An aspartate sits beside a leucine on one helix of the target, placing a negative charge at the edge of a hydrophobic patch. The target is an acetyltransferase (GNAT) family protein from Intrasporangiaceae, or possibly one domain of it, and the binder is a helical minibinder of 63 residues. Every structure and every change in binding here is computed, not measured.

Target sequence: MTQHVADDVPQPRTRRASPDDALVLAALTLQCARHRGAPAEPGFLDRFASAWLATVADHPAWIAECGGEHAGYLMSTRHRPLPWPGDRGSGGSLMVEQFFVRPEFRSLRIGELLLTSARDWARAEGLSALQMRPGRHTRSLCERVGLSDTGDLMELHLAQT

Starting binder: MSRKYRAYREAYRRLEREDPELAREFEERLARGESFGKLIRGNFRKLREFYKRAVRRFRRRER

The starting binder meets the target mainly through its first two helices. Swaps always name binder residues. Each mutant is built on, and compared with, the baseline, meaning the best design up to that point.

## Mutant 1: positions 9 and 32

Q: Is binding lost with Arg9→Trp/Arg32→Val?

A: No, it is predicted to be preserved, and the baseline stays. Arg9, on helix 1, lies against target Leu23, forms a salt bridge with Asp46 and hydrogen-bonds to Ser50. Trp9 gives up the charge but hydrogen-bonds to Asp46 and covers Leu23, Ala49, Ser50 and Leu53, so wider packing may compensate. On helix 2, Val32 adds a backbone hydrogen bond to target Arg102.

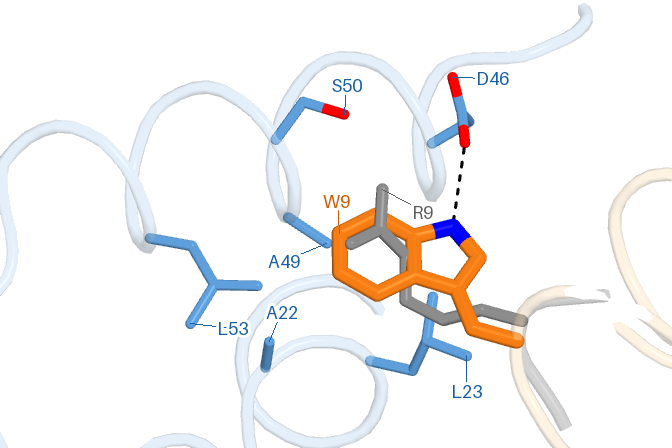
Arg9→Trp near target Leu23, Asp46, Ser50 and Leu53, with the old side chain in gray, the new one in orange and target residues in blue. In every panel, a dashed line is a polar contact in that particular model; the description keeps to bonds found in a majority of the models.

## Mutant 2: positions 16 and 31

Q: Which label fits Glu16→Thr/Ala31→Gly: beneficial, detrimental or neutral?

A: Beneficial, by prediction, and this becomes the baseline. Glu16, on helix 1, hydrogen-bonds to the backbone of target Gly43, and Ala31, on helix 2, rests against target Leu30 and Arg34. Neither replacement makes a steady contact, so the contacts do not explain the gain. Smaller residues may let the binder settle differently.

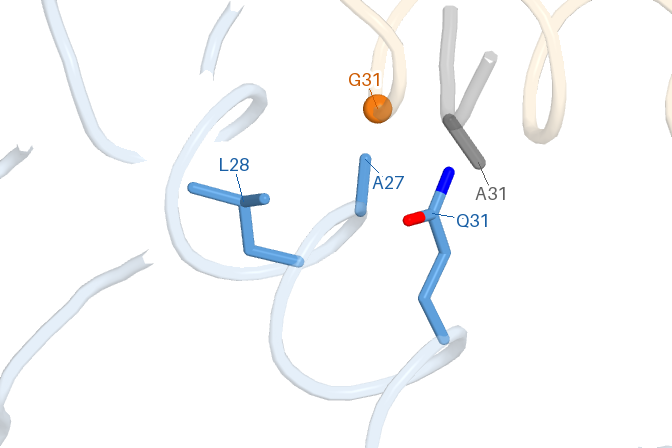
Ala31→Gly near target Ala27, Leu28 and Gln31, with the old binder laid onto the new pose.

## Mutant 3: positions 5 and 9

Q: Is Tyr5→Leu/Arg9→Ser a better, worse or equivalent binder?

A: A much worse binder in the prediction, with no reliable bound structure. In the baseline, Tyr5 on helix 1 covers target Asp20, Ala22 and Leu53, while Arg9 reaches Asp46, Ala49 and Ser50. Serine is probably too short to replace arginine, though the two swaps cannot be judged separately here.

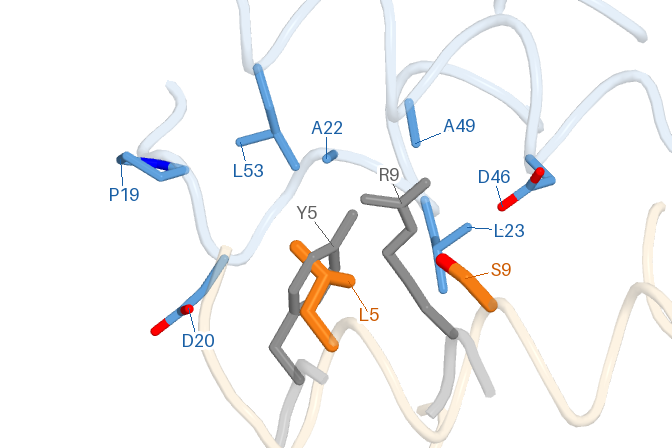
Tyr5→Leu/Arg9→Ser near target Asp20, Ala22, Asp46 and Leu53.

## Mutant 4: position 12

Q: What does Tyr12→Ser do to affinity for the target?

A: It sharply lowers the predicted affinity, and the binder can no longer be placed with confidence. Tyr12 extends from helix 1 to lie against target Leu45 and Asp46. Serine keeps a hydroxyl but has neither the ring nor its reach, which suggests that this spot needs filling.

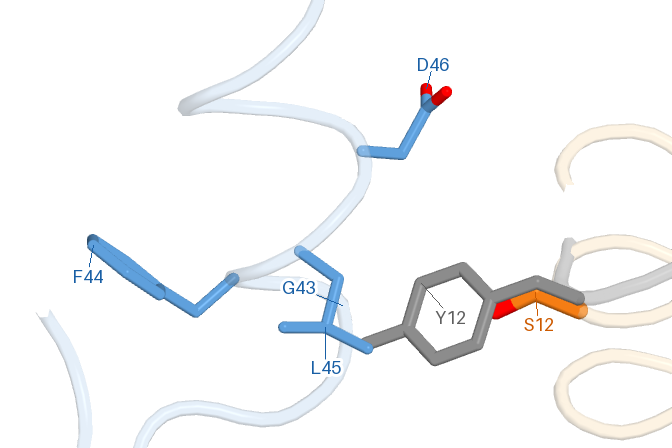
Tyr12→Ser beside target Gly43, Phe44, Leu45 and Asp46.

## Mutant 5: position 30

Q: Would Leu30→Tyr bind better or worse than the baseline?

A: Worse, the calculation says. The binder's Leu30, on helix 2, nestles against target Ala27 and Leu45, whereas tyrosine meets Leu23 and Val24 instead. Binder Met1 picks up target Leu53, but Glu28 loses its salt bridge to target Arg34 and Phe36 leaves target Leu23. The larger ring seems to shift the fit.

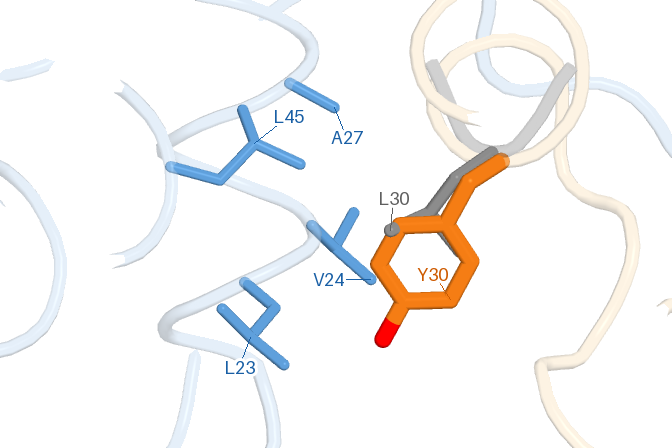
Leu30→Tyr among target Leu23, Val24, Ala27 and Leu45.

## Mutant 6: positions 28 and 36

Q: Is binding lost with Glu28→Asp/Phe36→Leu?

A: Yes, predicted binding declines. Glu28, on helix 2, pairs with target Arg34, but the shorter aspartate makes only a backbone hydrogen bond to Gln31. Binder Glu27 takes over the pairing, and binder Arg24 comes close to the like-charged Arg34. On helix 3, Leu36 touches target Leu23 as phenylalanine does. The rearranged charges are a plausible cause.

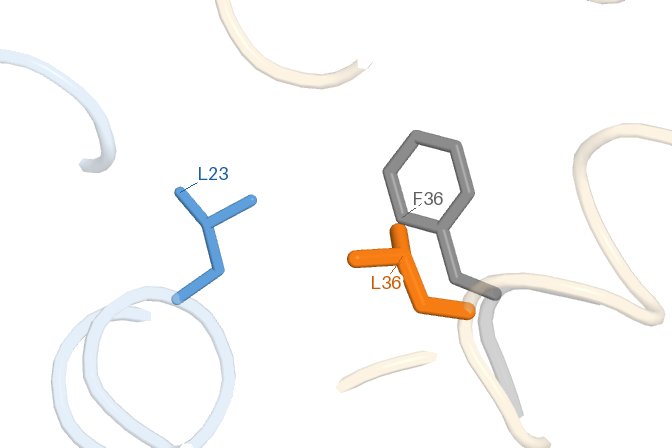
Phe36→Leu beside target Leu23.

## Mutant 7: position 28

Q: Is Glu28→Gln best labelled beneficial, detrimental or neutral?

A: Detrimental, as modelled. Glutamine is about the size of glutamate but uncharged, and the salt bridge to target Arg34 gives way to no lasting contact. Together with the aspartate mutant, this suggests that both charge and reach matter here in this baseline.

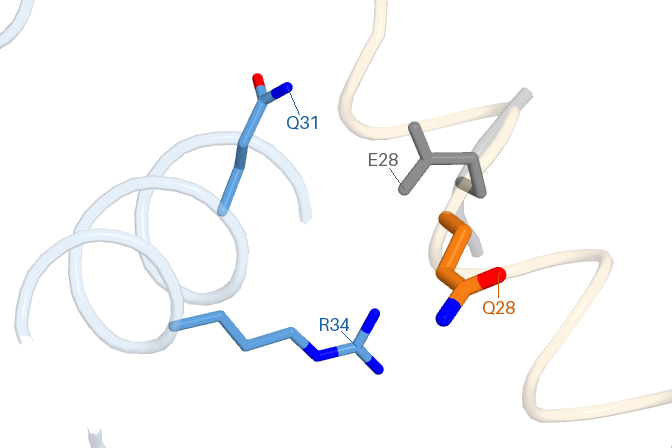
Glu28→Gln near target Gln31 and Arg34.

## Mutant 8: position 13

Q: How does Arg13→Tyr rate: better binder, worse binder or equivalent?

A: A far worse binder by prediction, without a dependable docked arrangement. Arg13, one helical turn from Arg9, lies along target Asp46 and forms a salt bridge with it. Tyrosine cannot supply that charge, and its rigid ring may fit poorly where a flexible chain lies.

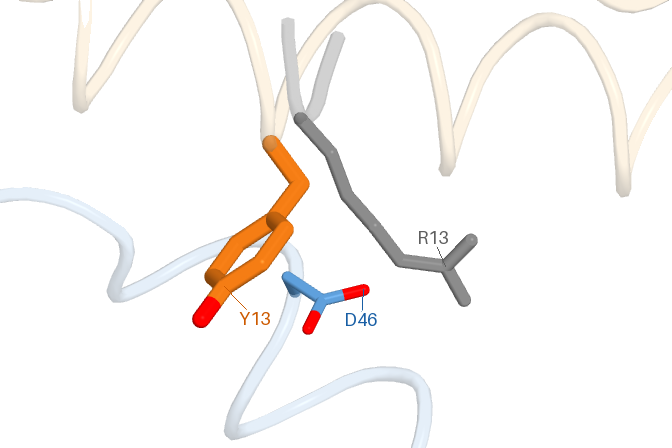
Arg13→Tyr beside target Asp46.

## Mutant 9: positions 13 and 32

Q: What does Arg13→Glu/Arg32→Gly do to affinity?

A: Computed affinity falls steeply, and the binder's placement becomes uncertain. Glutamate replaces a positive partner of target Asp46 with a charge that should repel it. Arg32 has no steady target contact to lose, so position 13 is the likelier cause, although glycine could also loosen helix 2.

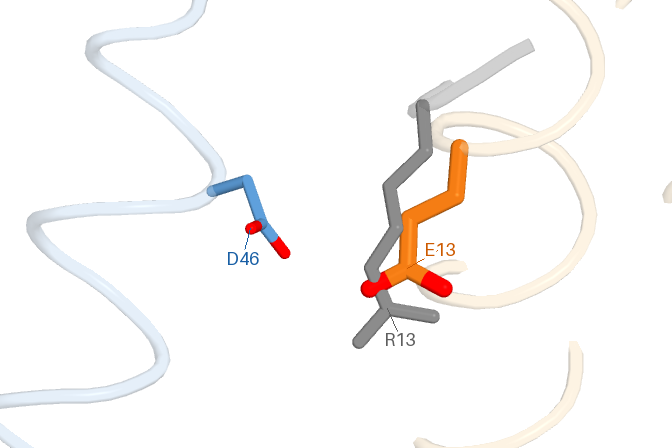
Arg13→Glu beside target Asp46.

## Mutant 10: positions 12 and 13

Q: Would Tyr12→Phe/Arg13→Asn bind better or worse than the baseline?

A: It is expected to bind worse. Phe12 keeps target Leu45 but trades Asp46 for Leu23, and Asn13 only grazes Asp46. Binder Glu27 gains backbone partners in target Phe44 and Leu45, while Tyr5 leaves target Asp20 and Glu28 leaves target Arg34. The weaker hold on Asp46 may explain the drop. A bound structure survives, so the lost charge alone probably does not explain the larger drop with Tyr13.

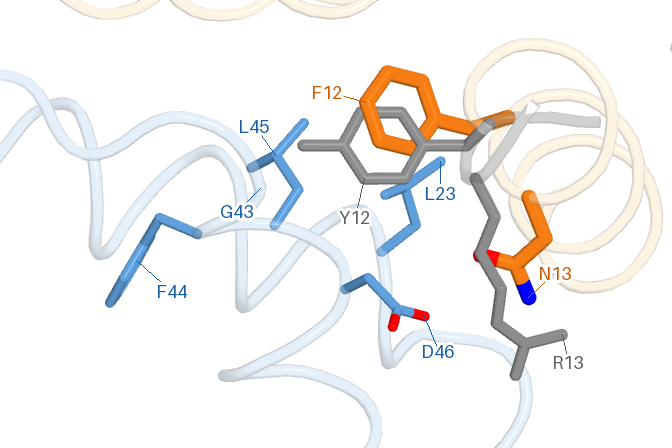
Tyr12→Phe/Arg13→Asn near target Leu23, Leu45 and Asp46.

## Mutant 11: positions 32 and 33

Q: Is binding lost with Arg32→Gln/Gly33→Tyr?

A: Yes, it declines in the model. Neither original residue holds the target steadily. Gln32 now touches target Arg102, Tyr33 touches Glu69, and both form backbone hydrogen bonds with His70. These added contacts do not account for the decline. Glycine may suit the loop after helix 2 because it allows backbone angles that tyrosine resists.

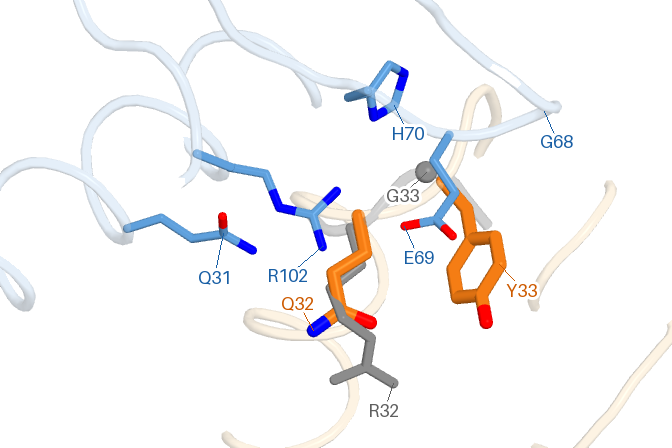
Arg32→Gln/Gly33→Tyr near target Glu69, His70 and Arg102.

## Mutant 12: positions 9 and 27

Q: Which label suits Arg9→Pro/Glu27→Lys: beneficial, detrimental or neutral?

A: Strongly detrimental, by prediction, with no trustworthy complex. Proline removes Arg9's links to target Asp46 and Ser50 and tends to break helices. Lysine reverses the charge of Glu27, which rests on target Leu45 from helix 2. Either swap could be responsible.

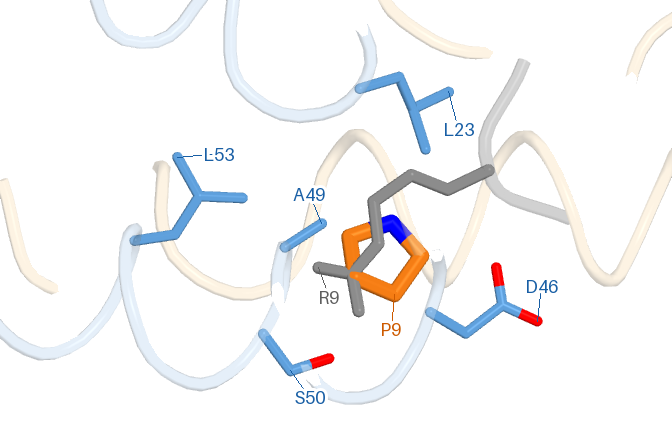
Arg9→Pro near target Leu23, Asp46, Ala49 and Ser50.

## Mutant 13: positions 5 and 24

Q: Is Tyr5→Leu/Arg24→Glu a better, worse or equivalent binder?

A: A far better binder, as computed, and the new baseline. Leu5 packs against target Leu23 in place of tyrosine's contacts with Asp20, Ala22 and Leu53. On helix 2, Arg24 has no steady partner, but Glu24 forms a salt bridge with target Arg34, as Glu27 now does too. Binder Tyr12 and Gly31 gain hydrogen bonds involving the backbone, with target Phe44 and His70 respectively.

Both hydrophobic fit and charge matching may contribute. Leucine is evidently acceptable at position 5, which points to Arg9→Ser as the main trouble in mutant 3.

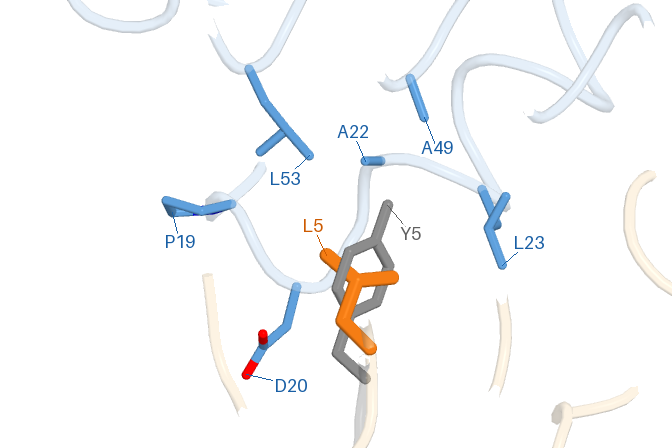
Tyr5→Leu near target Asp20, Ala22, Leu23 and Leu53.

## Mutant 14: positions 5 and 12

Q: What does Leu5→Phe/Tyr12→Arg do to affinity?

A: It greatly lowers predicted affinity and leaves no convincing bound position. Baseline Tyr12 lies across target Gly43, Leu45 and Asp46 and hydrogen-bonds to the backbone of Phe44 and Leu45. Arginine is probably a poor stand-in for that ring, even with an aspartate nearby. Phenylalanine may also disturb the fit of position 5 against target Leu23.

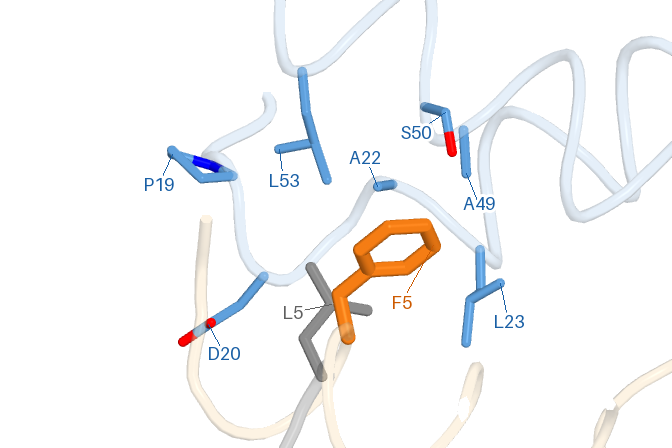
Leu5→Phe near target Ala22, Leu23 and Leu53.

## Mutant 15: position 12

Q: Would Tyr12→Ala bind better or worse than the baseline?

A: Far worse, in the prediction, and no clear binding mode emerges. A methyl group can neither cover target Leu45 nor hydrogen-bond to the neighbouring backbone. Alanine favors helices, so the likely cause, as with serine, is lost contact rather than a damaged helix.

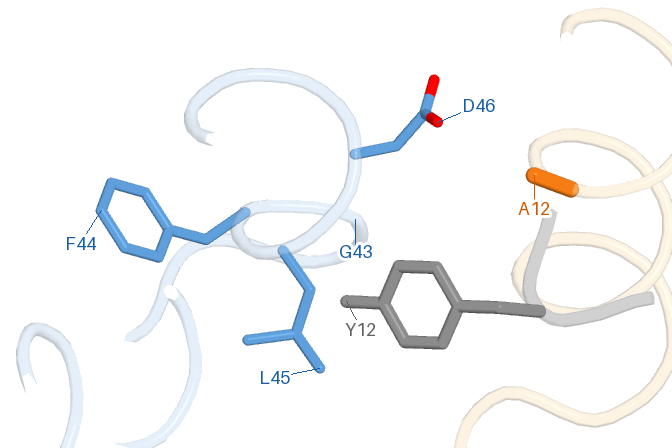
Tyr12→Ala near target Gly43, Phe44, Leu45 and Asp46, with the mutant laid onto the earlier design's pose.

## Mutant 16: position 8

Q: Is binding lost with Tyr8→Glu?

A: No, binding is predicted to improve, and the swap joins the baseline. Tyrosine and glutamate alike only brush target Leu23 from helix 1, and binder Phe36 loses its contact with that leucine, so the contacts offer no explanation. Glutamate might stabilize a helix rich in positive residues.

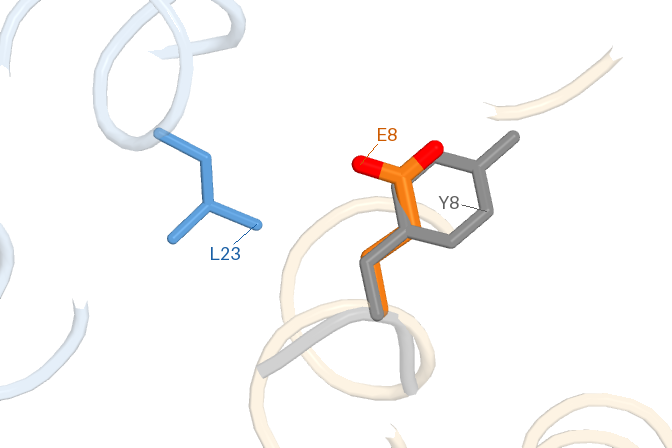
Tyr8→Glu near target Leu23.

## Mutant 17: positions 9 and 12

Q: Is Arg9→Glu/Tyr12→Trp best labelled beneficial, detrimental or neutral?

A: Severely detrimental, as modelled, with no credible placement on the target. Glutamate brings a negative charge to where Arg9 pairs with target Asp46. Tryptophan is bulkier than Tyr12 and lacks its hydroxyl for bonding to the backbone of target Phe44 and Leu45. The blame cannot be divided between them.

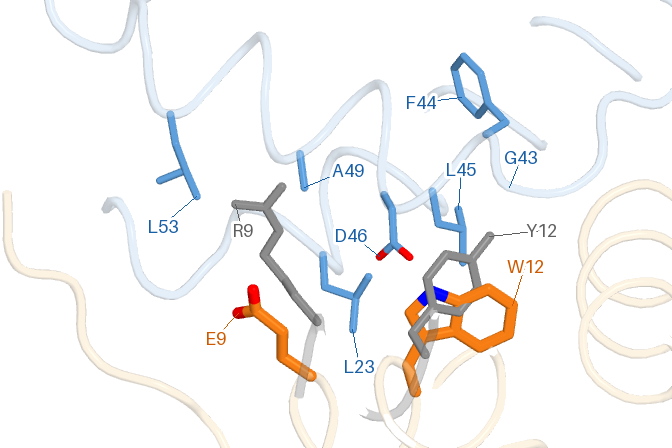
Arg9→Glu/Tyr12→Trp near target Leu23, Phe44, Leu45 and Asp46.

## Mutant 18: positions 27 and 33

Q: How does Glu27→Lys/Gly33→Leu rate: better binder, worse binder or equivalent?

A: A much worse binder, by prediction. Lys27 keeps glutamate's packing against target Leu30 and Leu45 but brings a positive charge near Arg34. Gly33 only skims the target, and Leu33 adds a backbone hydrogen bond to His70. Elsewhere, binder Glu34 approaches the like-charged target Glu65, Tyr12 loses its bonds to the target backbone, and Gly31 lets go of His70. Repulsion and a stiffer loop may both displace the binder.

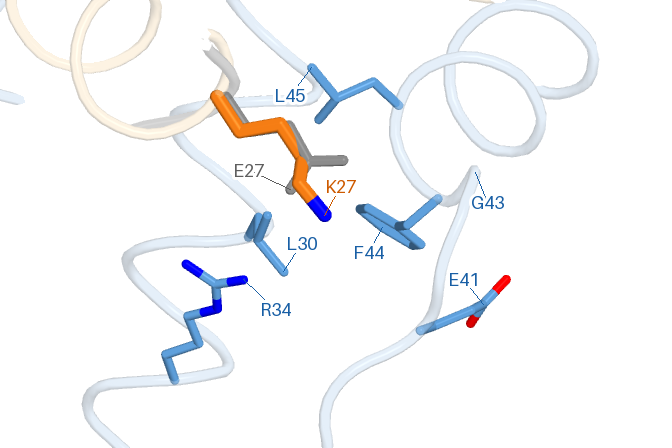
Glu27→Lys near target Leu30, Arg34 and Leu45.

## Mutant 19: positions 9 and 31

Q: What does Arg9→Ile/Gly31→Ala do to affinity?

A: It lowers the predicted affinity. Ile9 keeps target Leu23 but loses Asp46, Ala49 and Ser50. Ala31 retains the backbone bond to target His70 and adds contact with Ala27, while binder Arg13 stops packing against Asp46 and Glu28 loses its backbone bond to target Gln31. Unlike tryptophan, isoleucine offers Asp46 no hydrogen bond, which may explain the decline, though alanine could contribute.

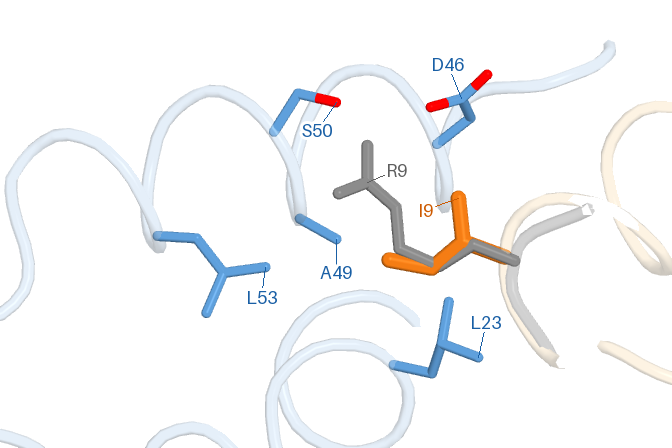
Arg9→Ile near target Leu23, Asp46, Ala49 and Ser50.

## The final design

The best design overall is mutant 16, which carries Tyr5→Leu/Tyr8→Glu/Glu16→Thr/Arg24→Glu/Ala31→Gly. It is predicted to bind far better than the starting binder, with a confidently modelled interface.

Final binder: MSRKLRAEREAYRRLTREDPELAEEFEERLGRGESFGKLIRGNFRKLREFYKRAVRRFRRRER

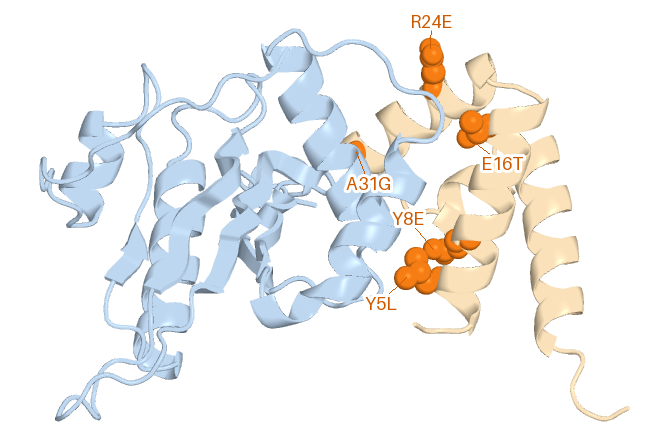
The whole final complex, with the target in pale blue, the binder in pale orange and the side chains that differ from the start as orange spheres.

## What this target wants

The predictions favor a helix that surrounds target Leu45 and Asp46 with binder Arg9, Tyr12 and Arg13. Single swaps support tyrosine at 12 and arginine at 13 most directly. Position 9 appears to need a long side chain that both packs and donates a hydrogen bond to Asp46. Arginine does so, and tryptophan holds level in a paired swap.

Leucine at binder positions 5 and 30 suits the hydrophobic surface around target Leu23. Near target Arg34, the predictions lean toward glutamate at 24, 27 and 28, although none keeps a steady salt bridge in the final model. They also favor glutamate at 8, for unclear reasons, and, on evidence from paired swaps only, threonine at 16 and glycine at 31 and 33.

They disfavor small residues at 12, tyrosine at 13 or 30, acids facing Asp46 and positive charges near Arg34. Extra contacts around target His70 are no guarantee of stronger predicted binding.